Recognition of ThiS by an antibody Fv

The target is ThiS, a small bacterial protein of thiamine biosynthesis.

Target sequence: MNLIINGENREIIHSSTVLELLQELSLNPEITIVERNLEIVGKELYGNEPIAAGDAIEIIRFMGGG

Starting design: VH: QVQLQQSGGGLVQPGGSMKIFCAASGFSFSLVRMDWVRQSPEKGLEWVAEIQSFLTDGETYYAESVKGRFTITRDDSKSRMSLQMNSLRAEDTGIYYCSGQLNFMLYWGQGTTVTVSS VL: DIQLTQTPLSLPVSLGDQASISCRSSQSLQLLFGLQLLHWYLQKPGQSPKLLIYKASKRESGVPDRFSGSGSGTDFTLKISSVEAEDLGVYFCSQSLSPFTFGGGTKLEIK

This is the structural model for those sequences.
């Protein structure tokens, strides 16, 4: 499926949830914040939050200073 | 299918420089952080350097043994990663593998031998 | 850096034997959602390492059922239920929680 990830259209092959997306991209869910369609997805919801073609996903940073 | 095709390598004198390359296909290269891992009889498999994807601003990380001497770079438009190796030492001798991290696992290129010897 | 200690370093077997390889981590490799960031590779002579087991217990596509992985946290085991000639080589564990580190390897060889 195609997602808009950090403003760029990208093909994702093996994911149907936010958690699966983070795994496909090798991103540690404990230090990664995800917005889906302009709403922050709480970490406890990563395993059950679906993703669909055309979703706007924003990957927001590791802890770097704050 | 994931393919990582390496090029470069060979014999170089101590203090010399060399650049090695990795061309990737079969995945969305720009979304994948990339690594170099080397192998020698003395140290086994040893992580060398990592370059993050654009999702984490292309940040680079180096093993302490190579900091200041090696530079990892990527060109997402060409699906290509490079390792510039300067001030080479005998202990840098080994087989260098490029790797992509997919689903927290390494996928490996075929290996490129770098030999640092007089 | 996270240290991975493999035992044994050499494992002589007869074909058909069961083989067991241990990997111990200096710190927990478990993340949220039960993720265990420990993986097993086989390297045959002249080849690059090849993924066998990922996330402690999941077999990579095409890996035979005789391979199984178990463990969590700091202690992990790779088992081969009945060794075949194609299984000979060096087995490595690897962790992906921080910069990748590798175990020292276990050479599976015919006694």

All structures and outcomes here are computed predictions that no experiment has verified. Heavy- and light-chain residues carry the prefixes H: and L:, and target residues carry none. Numbering runs sequentially along each chain and follows no antibody scheme.

The starting design spans the target's strands, a helix and the loop that follows it. In CDR-H1, H:Ser28 hydrogen-bonds to the Glu11 backbone and H:Ser30 to Arg10, while H:Leu31 lies against Ile5, Arg10 and Leu25. CDR-H2 rests on Ile5, Asn6 and Arg10. CDR-H3 makes backbone hydrogen bonds to Gln23 and Ser26, and CDR-L1 covers Leu19, Gln23, Asn28 to Glu30, and Tyr46. Each round alters the template, meaning the best design so far, and is judged against it.

Round 1. With threonine in place of H:Ser28, tryptophan in place of H:Phe54 and leucine in place of L:Phe33, the binder is predicted to bind worse. The original residues bond to the Glu11 backbone, lean on Arg10, and cover Leu19, Pro29 and Tyr46, respectively. The variant has no reliable placement, so its contacts cannot show which change is responsible.

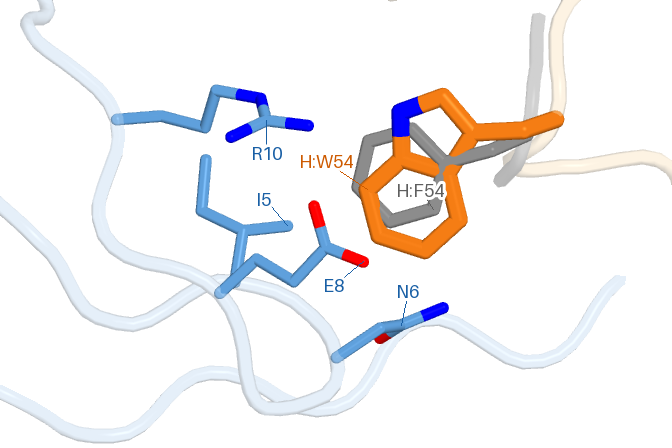
Tryptophan in place of H:Phe54 near Ile5, Asn6, Glu8 and Arg10, with the old side chain gray, the new one orange and target residues blue. Throughout, dashed lines are the polar contacts of just the one model drawn; the text goes by what most predictions agree on, which may be fewer bonds.

Round 2. Glycine in place of H:Leu102, isoleucine in place of L:Leu35 and phenylalanine in place of L:Leu97 are expected to make a looser binder. In the template, L:Leu35 sits against Gln23 and Pro29, whereas H:Leu102 in CDR-H3 only grazes Glu24 and Ser26, and L:Leu97 in CDR-L3 grazes Asn28. The new binding position is uncertain, leaving the loss unexplained.

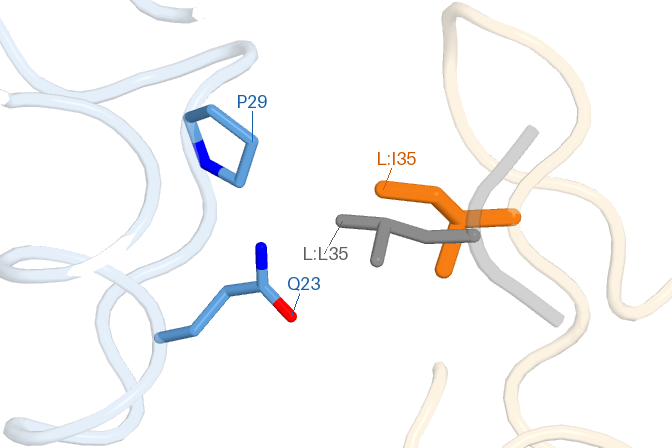
Isoleucine in place of L:Leu35 beside Gln23 and Pro29, with the variant laid onto the template's pose.

Round 3. The variant with isoleucine in place of H:Arg33 is predicted to bind about as well as the template. Arginine lies against Ser26 and hydrogen-bonds to its backbone. Isoleucine merely brushes Leu25 and Ser26, and H:Leu31 loses Ile5. The arginine's bond therefore seems dispensable, but the starting design remains the template.

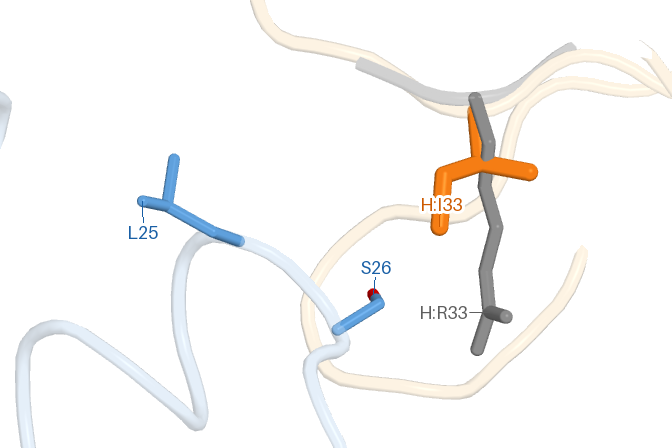
Isoleucine in place of H:Arg33 beside Leu25 and Ser26.

Round 4. The binder bearing tyrosine in place of H:Phe54 is expected to hold the target better. Phenylalanine leans on Arg10, while tyrosine lies against Glu8 and hydrogen-bonds to the backbone of Ile5. The added hydroxyl probably anchors the ring to a polar group on the strand. This variant becomes the template.

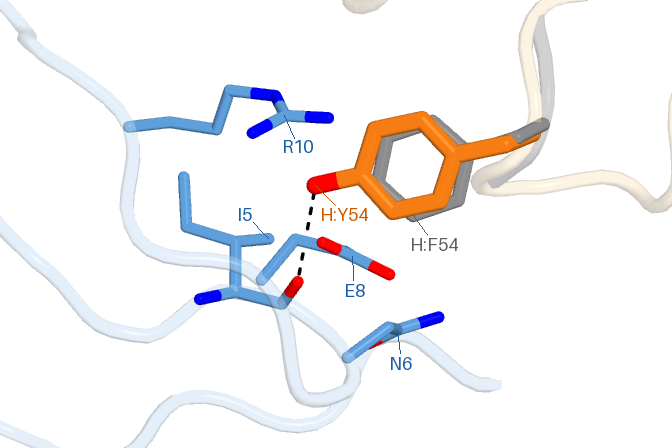
Tyrosine in place of H:Phe54 among Ile5, Asn6, Glu8 and Arg10.

Round 5. Phenylalanine in place of H:Leu31 and tyrosine in place of L:Leu32 are predicted to leave the binder less able to bind. The phenylalanine retains Arg10 and Leu25 and reaches Ile5, and the tyrosine keeps the packing and backbone bond at Glu30. H:Gln101 settles against Ser26, but hydrogen bonds from H:Ser30 to Arg10 and H:Arg33 to Ser26 disappear. Extra bulk may disturb CDR-H1, although neither change is tested alone.

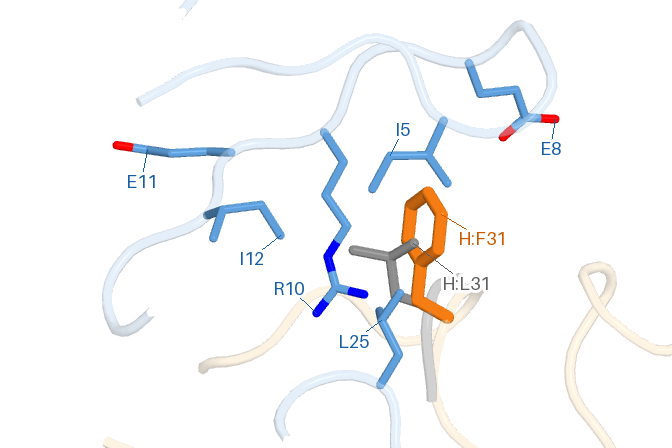
Phenylalanine in place of H:Leu31 near Ile5, Arg10 and Leu25.

Round 6. With tryptophan in place of both H:Tyr54 and H:Glu59, and tyrosine in place of L:Leu32, predicted binding is far worse. The changes remove the hydroxyl suited to Ile5's backbone and the carboxylate that forms a salt bridge with Arg61, and enlarge a residue lying on Glu30. Any could matter, and the variant cannot be placed with confidence.

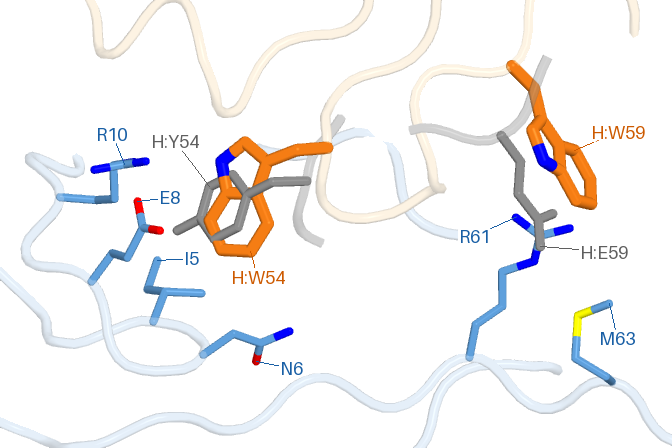
Tryptophan in place of H:Tyr54 and H:Glu59, with Ile5, Glu8, Arg10 and Arg61.

Round 7. Threonine in place of H:Val32 and isoleucine in place of H:Arg33 are expected to make a tighter binder. Neither valine nor threonine steadily touches the target, and isoleucine again trades the Ser26 bond for glancing contact. H:Leu55 gains Leu25 and H:Phe104 gains Asn28, while L:Phe33 and L:Leu35 lose Pro29. The benefit may be indirect, through a resettling of the loops. Isoleucine alone made little difference on the earlier template, but threonine is never tested alone. Both are carried forward.

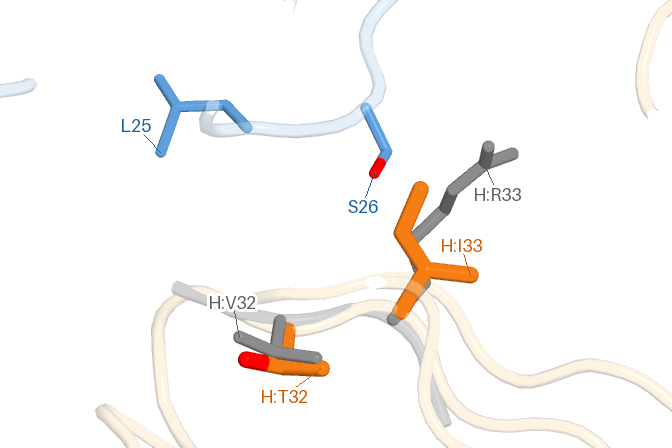
Threonine in place of H:Val32 and isoleucine in place of H:Arg33, near Leu25 and Ser26.

Round 8. The variant with aspartate in place of H:Tyr54 and asparagine in place of L:Leu31 is predicted to bind far worse. The tyrosine bonds to Ile5 and lies against Glu8 and Arg10, and the leucine covers Asn28 and Glu30. Both replacements offer less nonpolar surface, and aspartate could bring a like charge near Glu8. Without a dependable pose, these explanations remain conjecture.

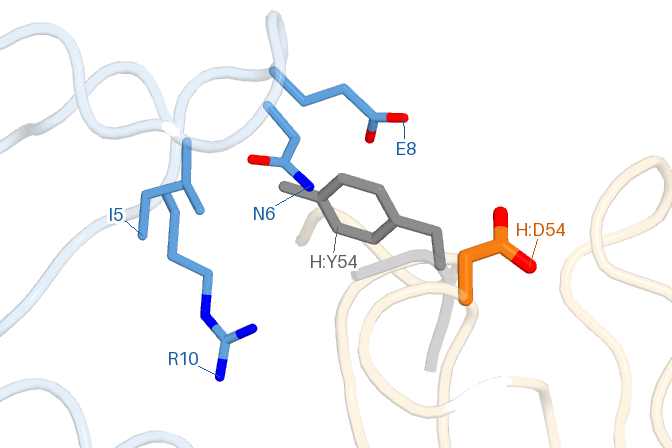
Aspartate in place of H:Tyr54 near Ile5, Asn6, Glu8 and Arg10.

Round 9. The binder bearing phenylalanine in place of H:Tyr54, threonine in place of H:Asn103 and isoleucine in place of L:Leu97 is expected to hold the target far less well. No clear pose emerges. Losing the hydroxyl reverses round 4 and probably contributes. Threonine's branching might also strain the backbone through which H:Asn103 bonds to Ser26, while L:Leu97 has only marginal contact to lose.

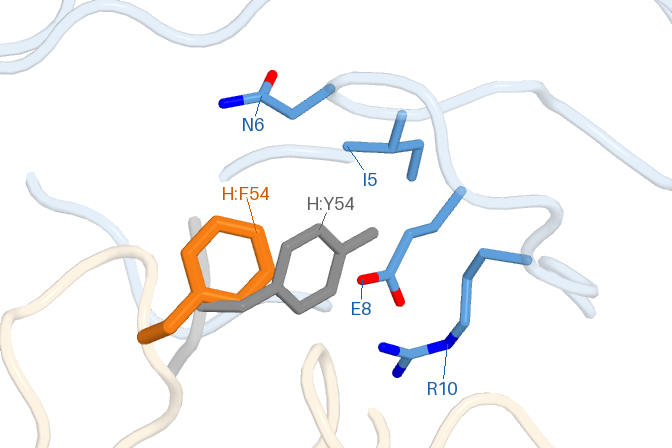
Phenylalanine in place of H:Tyr54 near Ile5, Asn6, Glu8 and Arg10.

Round 10. Tryptophan in place of L:Leu35 is predicted to weaken binding. Leucine touches Gln23, whereas the broad indole also reaches Leu19 and Pro29, and L:Lys55 in CDR-L2 comes to rest on Gln23. The contacts do not explain the decline, and wider coverage alone does not ensure a better design.

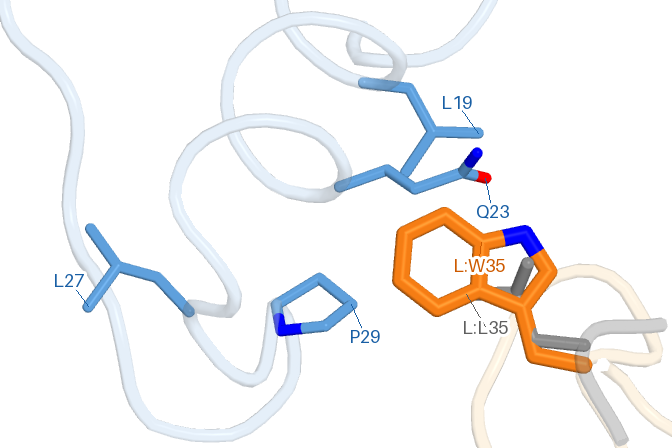
Tryptophan in place of L:Leu35 among Leu19, Gln23, Leu27 and Pro29.

Round 11. With methionine in place of L:Leu32 and valine in place of L:Phe33, the binder is expected to bind far worse. The leucine holds Glu30 by packing and a backbone bond, and the phenylalanine spans Leu19 and Tyr46. Valine may be too short for that span, but the pose is unresolved and methionine's share is unknown.

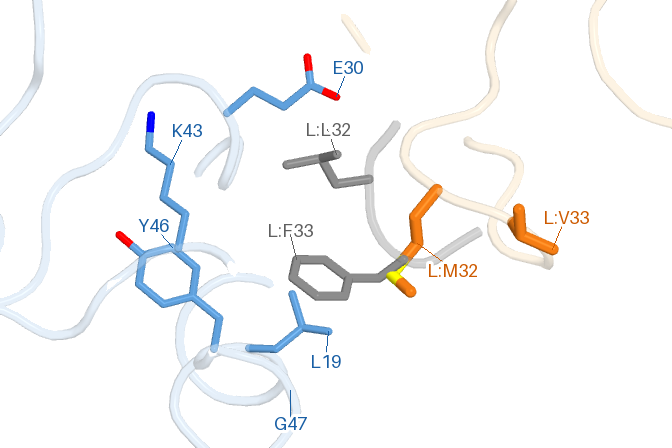
Methionine in place of L:Leu32 and valine in place of L:Phe33 near Leu19, Glu30 and Tyr46, with the variant laid onto the template's pose.

Round 12. Glutamate in place of H:Gln52 makes the modelled binder neither tighter nor looser. This CDR-H2 glutamine has no lasting target contact, whereas glutamate forms a salt bridge with Arg61. L:Phe33 also regains Pro29. The cost of stripping water from the charges may offset their attraction. The template is unchanged.

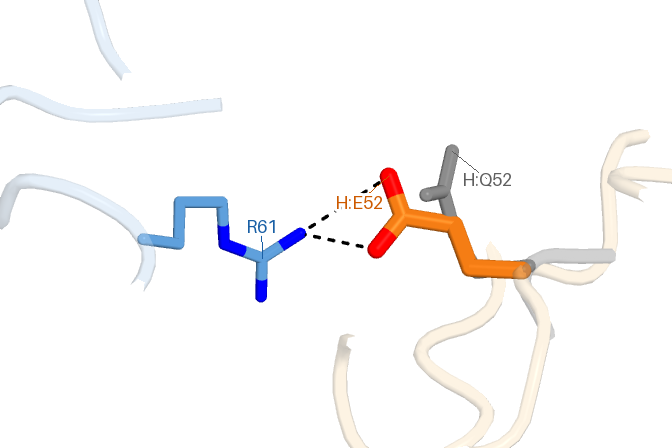
Glutamate in place of H:Gln52 beside Arg61.

Round 13. The variant with asparagine in place of L:Gln36 is predicted to bind much like the template. Neither amide makes steady contact from this CDR-L1 position, which may be why shortening it matters little. H:Asn103 picks up Gln23 and L:Phe33 picks up Pro29, without evident benefit, and the change is not retained.

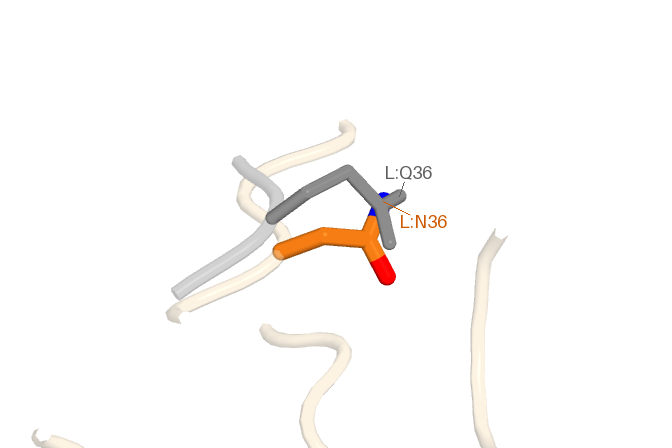
Asparagine in place of L:Gln36, with no target residue close enough to draw.

Round 14. The binder bearing methionine in place of H:Ile33, leucine in place of H:Asn103 and glutamine in place of H:Phe104 is expected to hold the target far less well. H:Ile33 only skims the target, but the other two residues bond to Ser26 through their backbones, and the phenylalanine ring covers Gln23 and Ser26 to Asn28. Losing that ring is a plausible cause, though the variant has no trustworthy pose and the changes cannot be separated.

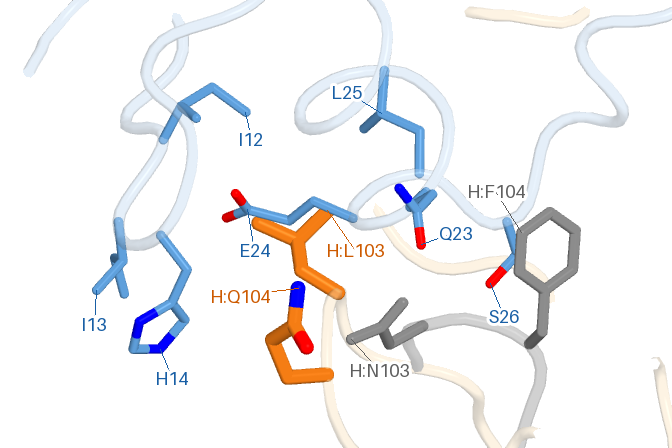
Leucine in place of H:Asn103 and glutamine in place of H:Phe104 near Gln23 to Ser26, with the variant laid onto the template's pose.

Round 15. Isoleucine in place of L:Phe33 is predicted to leave the binder far less able to bind. The ring lies against Leu19 and Tyr46, but isoleucine maintains no contact. H:Leu55 also loses Leu25, H:Phe104 loses Asn28, and L:Leu31 stops packing against Glu30. This site seems to need an aromatic ring's reach and flat face, consistent with the leucine and valine variants of rounds 1 and 11.

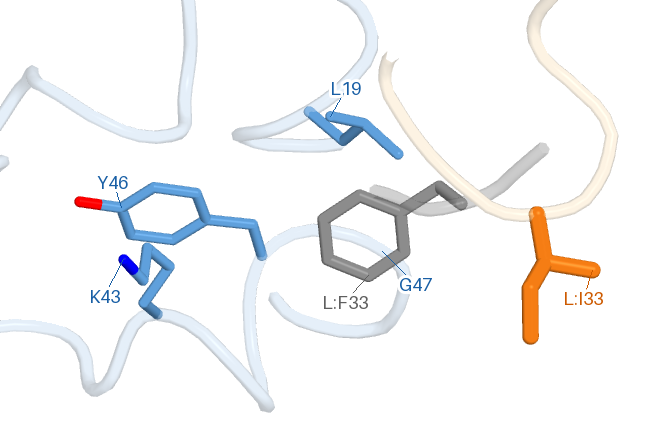
Isoleucine in place of L:Phe33 near Leu19, Lys43 and Tyr46.

Round 16. With phenylalanine in place of H:Leu55, predicted binding is far worse. Leucine fits against Ile5, Asn6 and Leu25, while the variant finds no convincing position. Since both side chains are nonpolar, the likely difficulty is shape: a larger, rigid ring may not fit here.

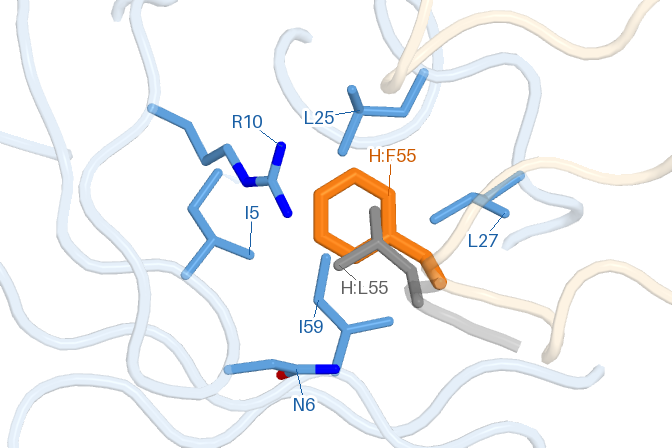
Phenylalanine in place of H:Leu55 near Ile5, Asn6, Leu25 and Ile59.

Round 17. Glutamate in place of H:Gln52, glycine in place of H:Met105 and tryptophan in place of L:Leu35 are expected to make a far tighter binder. Glutamate pairs with Arg61, and tryptophan extends leucine's Gln23 contact to Leu19, Leu22 and Pro29. Position H:105 has no steady contact before or after, yet its CDR-H3 neighbours change their grip. H:Leu102 meets Glu24, and H:Asn103 gains side-chain and backbone hydrogen bonds to Gln23. Lost are H:Gln101's bond to Ser26 and the contacts of H:Leu55 with Leu25 and H:Phe104 with Asn28. Glutamate alone was about neutral and tryptophan alone unfavorable, so the changes may cooperate, perhaps with glycine giving the loop room to accommodate the indole. Glycine is never tested alone. All three enter the template.

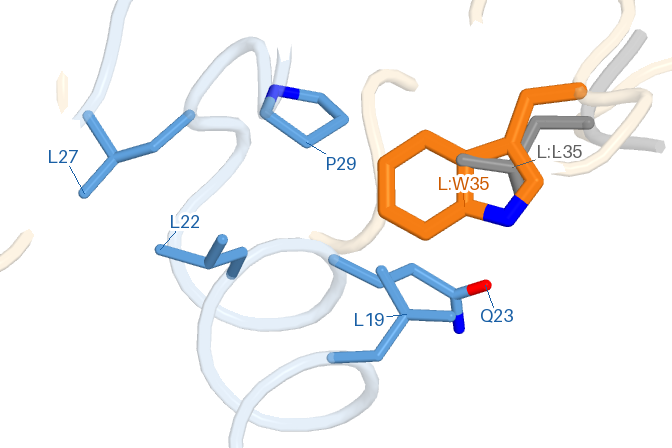
Tryptophan in place of L:Leu35 among Leu19, Leu22, Gln23, Leu27 and Pro29.

Round 18. The variant with isoleucine in place of H:Tyr54 is predicted to bind far worse. The Ile5 bond and Glu8 contact give way to a faint touch on Arg10. H:Gln101 recovers its Ser26 bond, but H:Ile33 loses Ser26, H:Leu55 loses Ile5 and H:Leu102 loses Glu24. Tyrosine's length and hydroxyl together appear to steady this side of the interface.

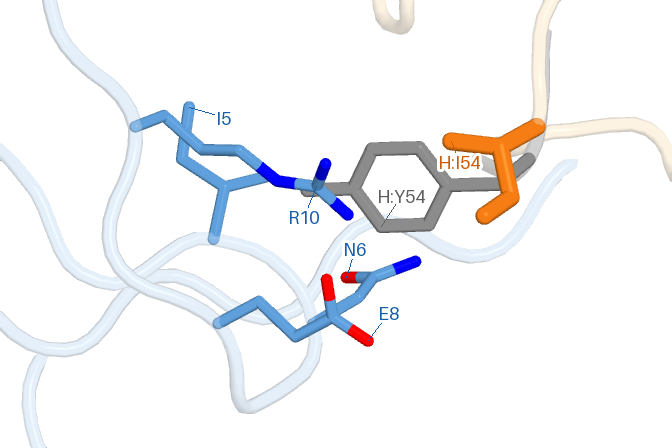
Isoleucine in place of H:Tyr54 near Ile5, Asn6, Glu8 and Arg10.

The best design is that of round 17, which has a confidently modelled interface and is predicted to bind far better than the start. It carries H:Thr32, H:Ile33, H:Glu52, H:Tyr54, H:Gly105 and L:Trp35.

Final design: VH: QVQLQQSGGGLVQPGGSMKIFCAASGFSFSLTIMDWVRQSPEKGLEWVAEIESYLTDGETYYAESVKGRFTITRDDSKSRMSLQMNSLRAEDTGIYYCSGQLNFGLYWGQGTTVTVSS VL: DIQLTQTPLSLPVSLGDQASISCRSSQSLQLLFGWQLLHWYLQKPGQSPKLLIYKASKRESGVPDRFSGSGSGTDFTLKISSVEAEDLGVYFCSQSLSPFTFGGGTKLEIK

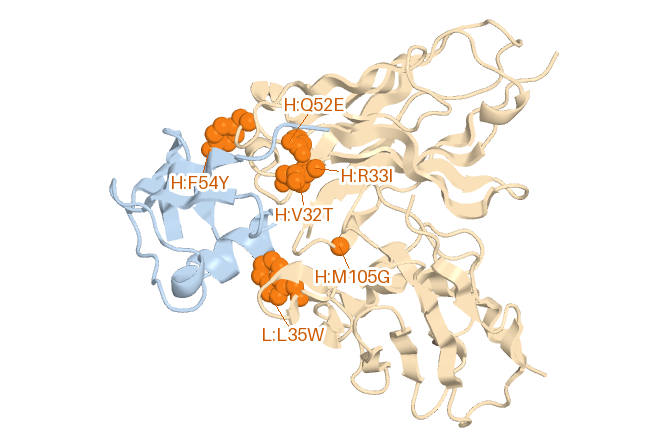
The final complex, with the target pale blue, the binder pale orange and side chains that differ from the start as orange spheres.

Along the target's strands, the predictions favor tyrosine at H:54, bonded to the Ile5 backbone, and leucine at H:55, against Ile5, Asn6 and Ile59. H:Ser28, H:Ser30 and H:Leu31 complete the hold around Arg10 and Glu11. Arg61 accepts glutamate at H:52, with support from H:Thr56 and the framework residue H:Tyr61, although adding that salt bridge alone brings no clear gain.

Along the helix and following loop, they favor phenylalanine at L:33, across Leu19, Pro29 and Tyr46. The model also retains H:Asn103 and H:Phe104 around Gln23 and Ser26, L:Lys55 at Gln23, and leucines at L:31 and L:32 against Glu30. Tryptophan at L:35 is favored only in company with H:Glu52 and H:Gly105, and isoleucine at H:33 shows a benefit only when paired with H:Thr32.

The predictions argue most directly against isoleucine at H:54 or L:33, phenylalanine at H:55, and tryptophan introduced alone at L:35. They favor side chains matched to each site in shape and hydrogen bonding over a simple increase in bulk or contact.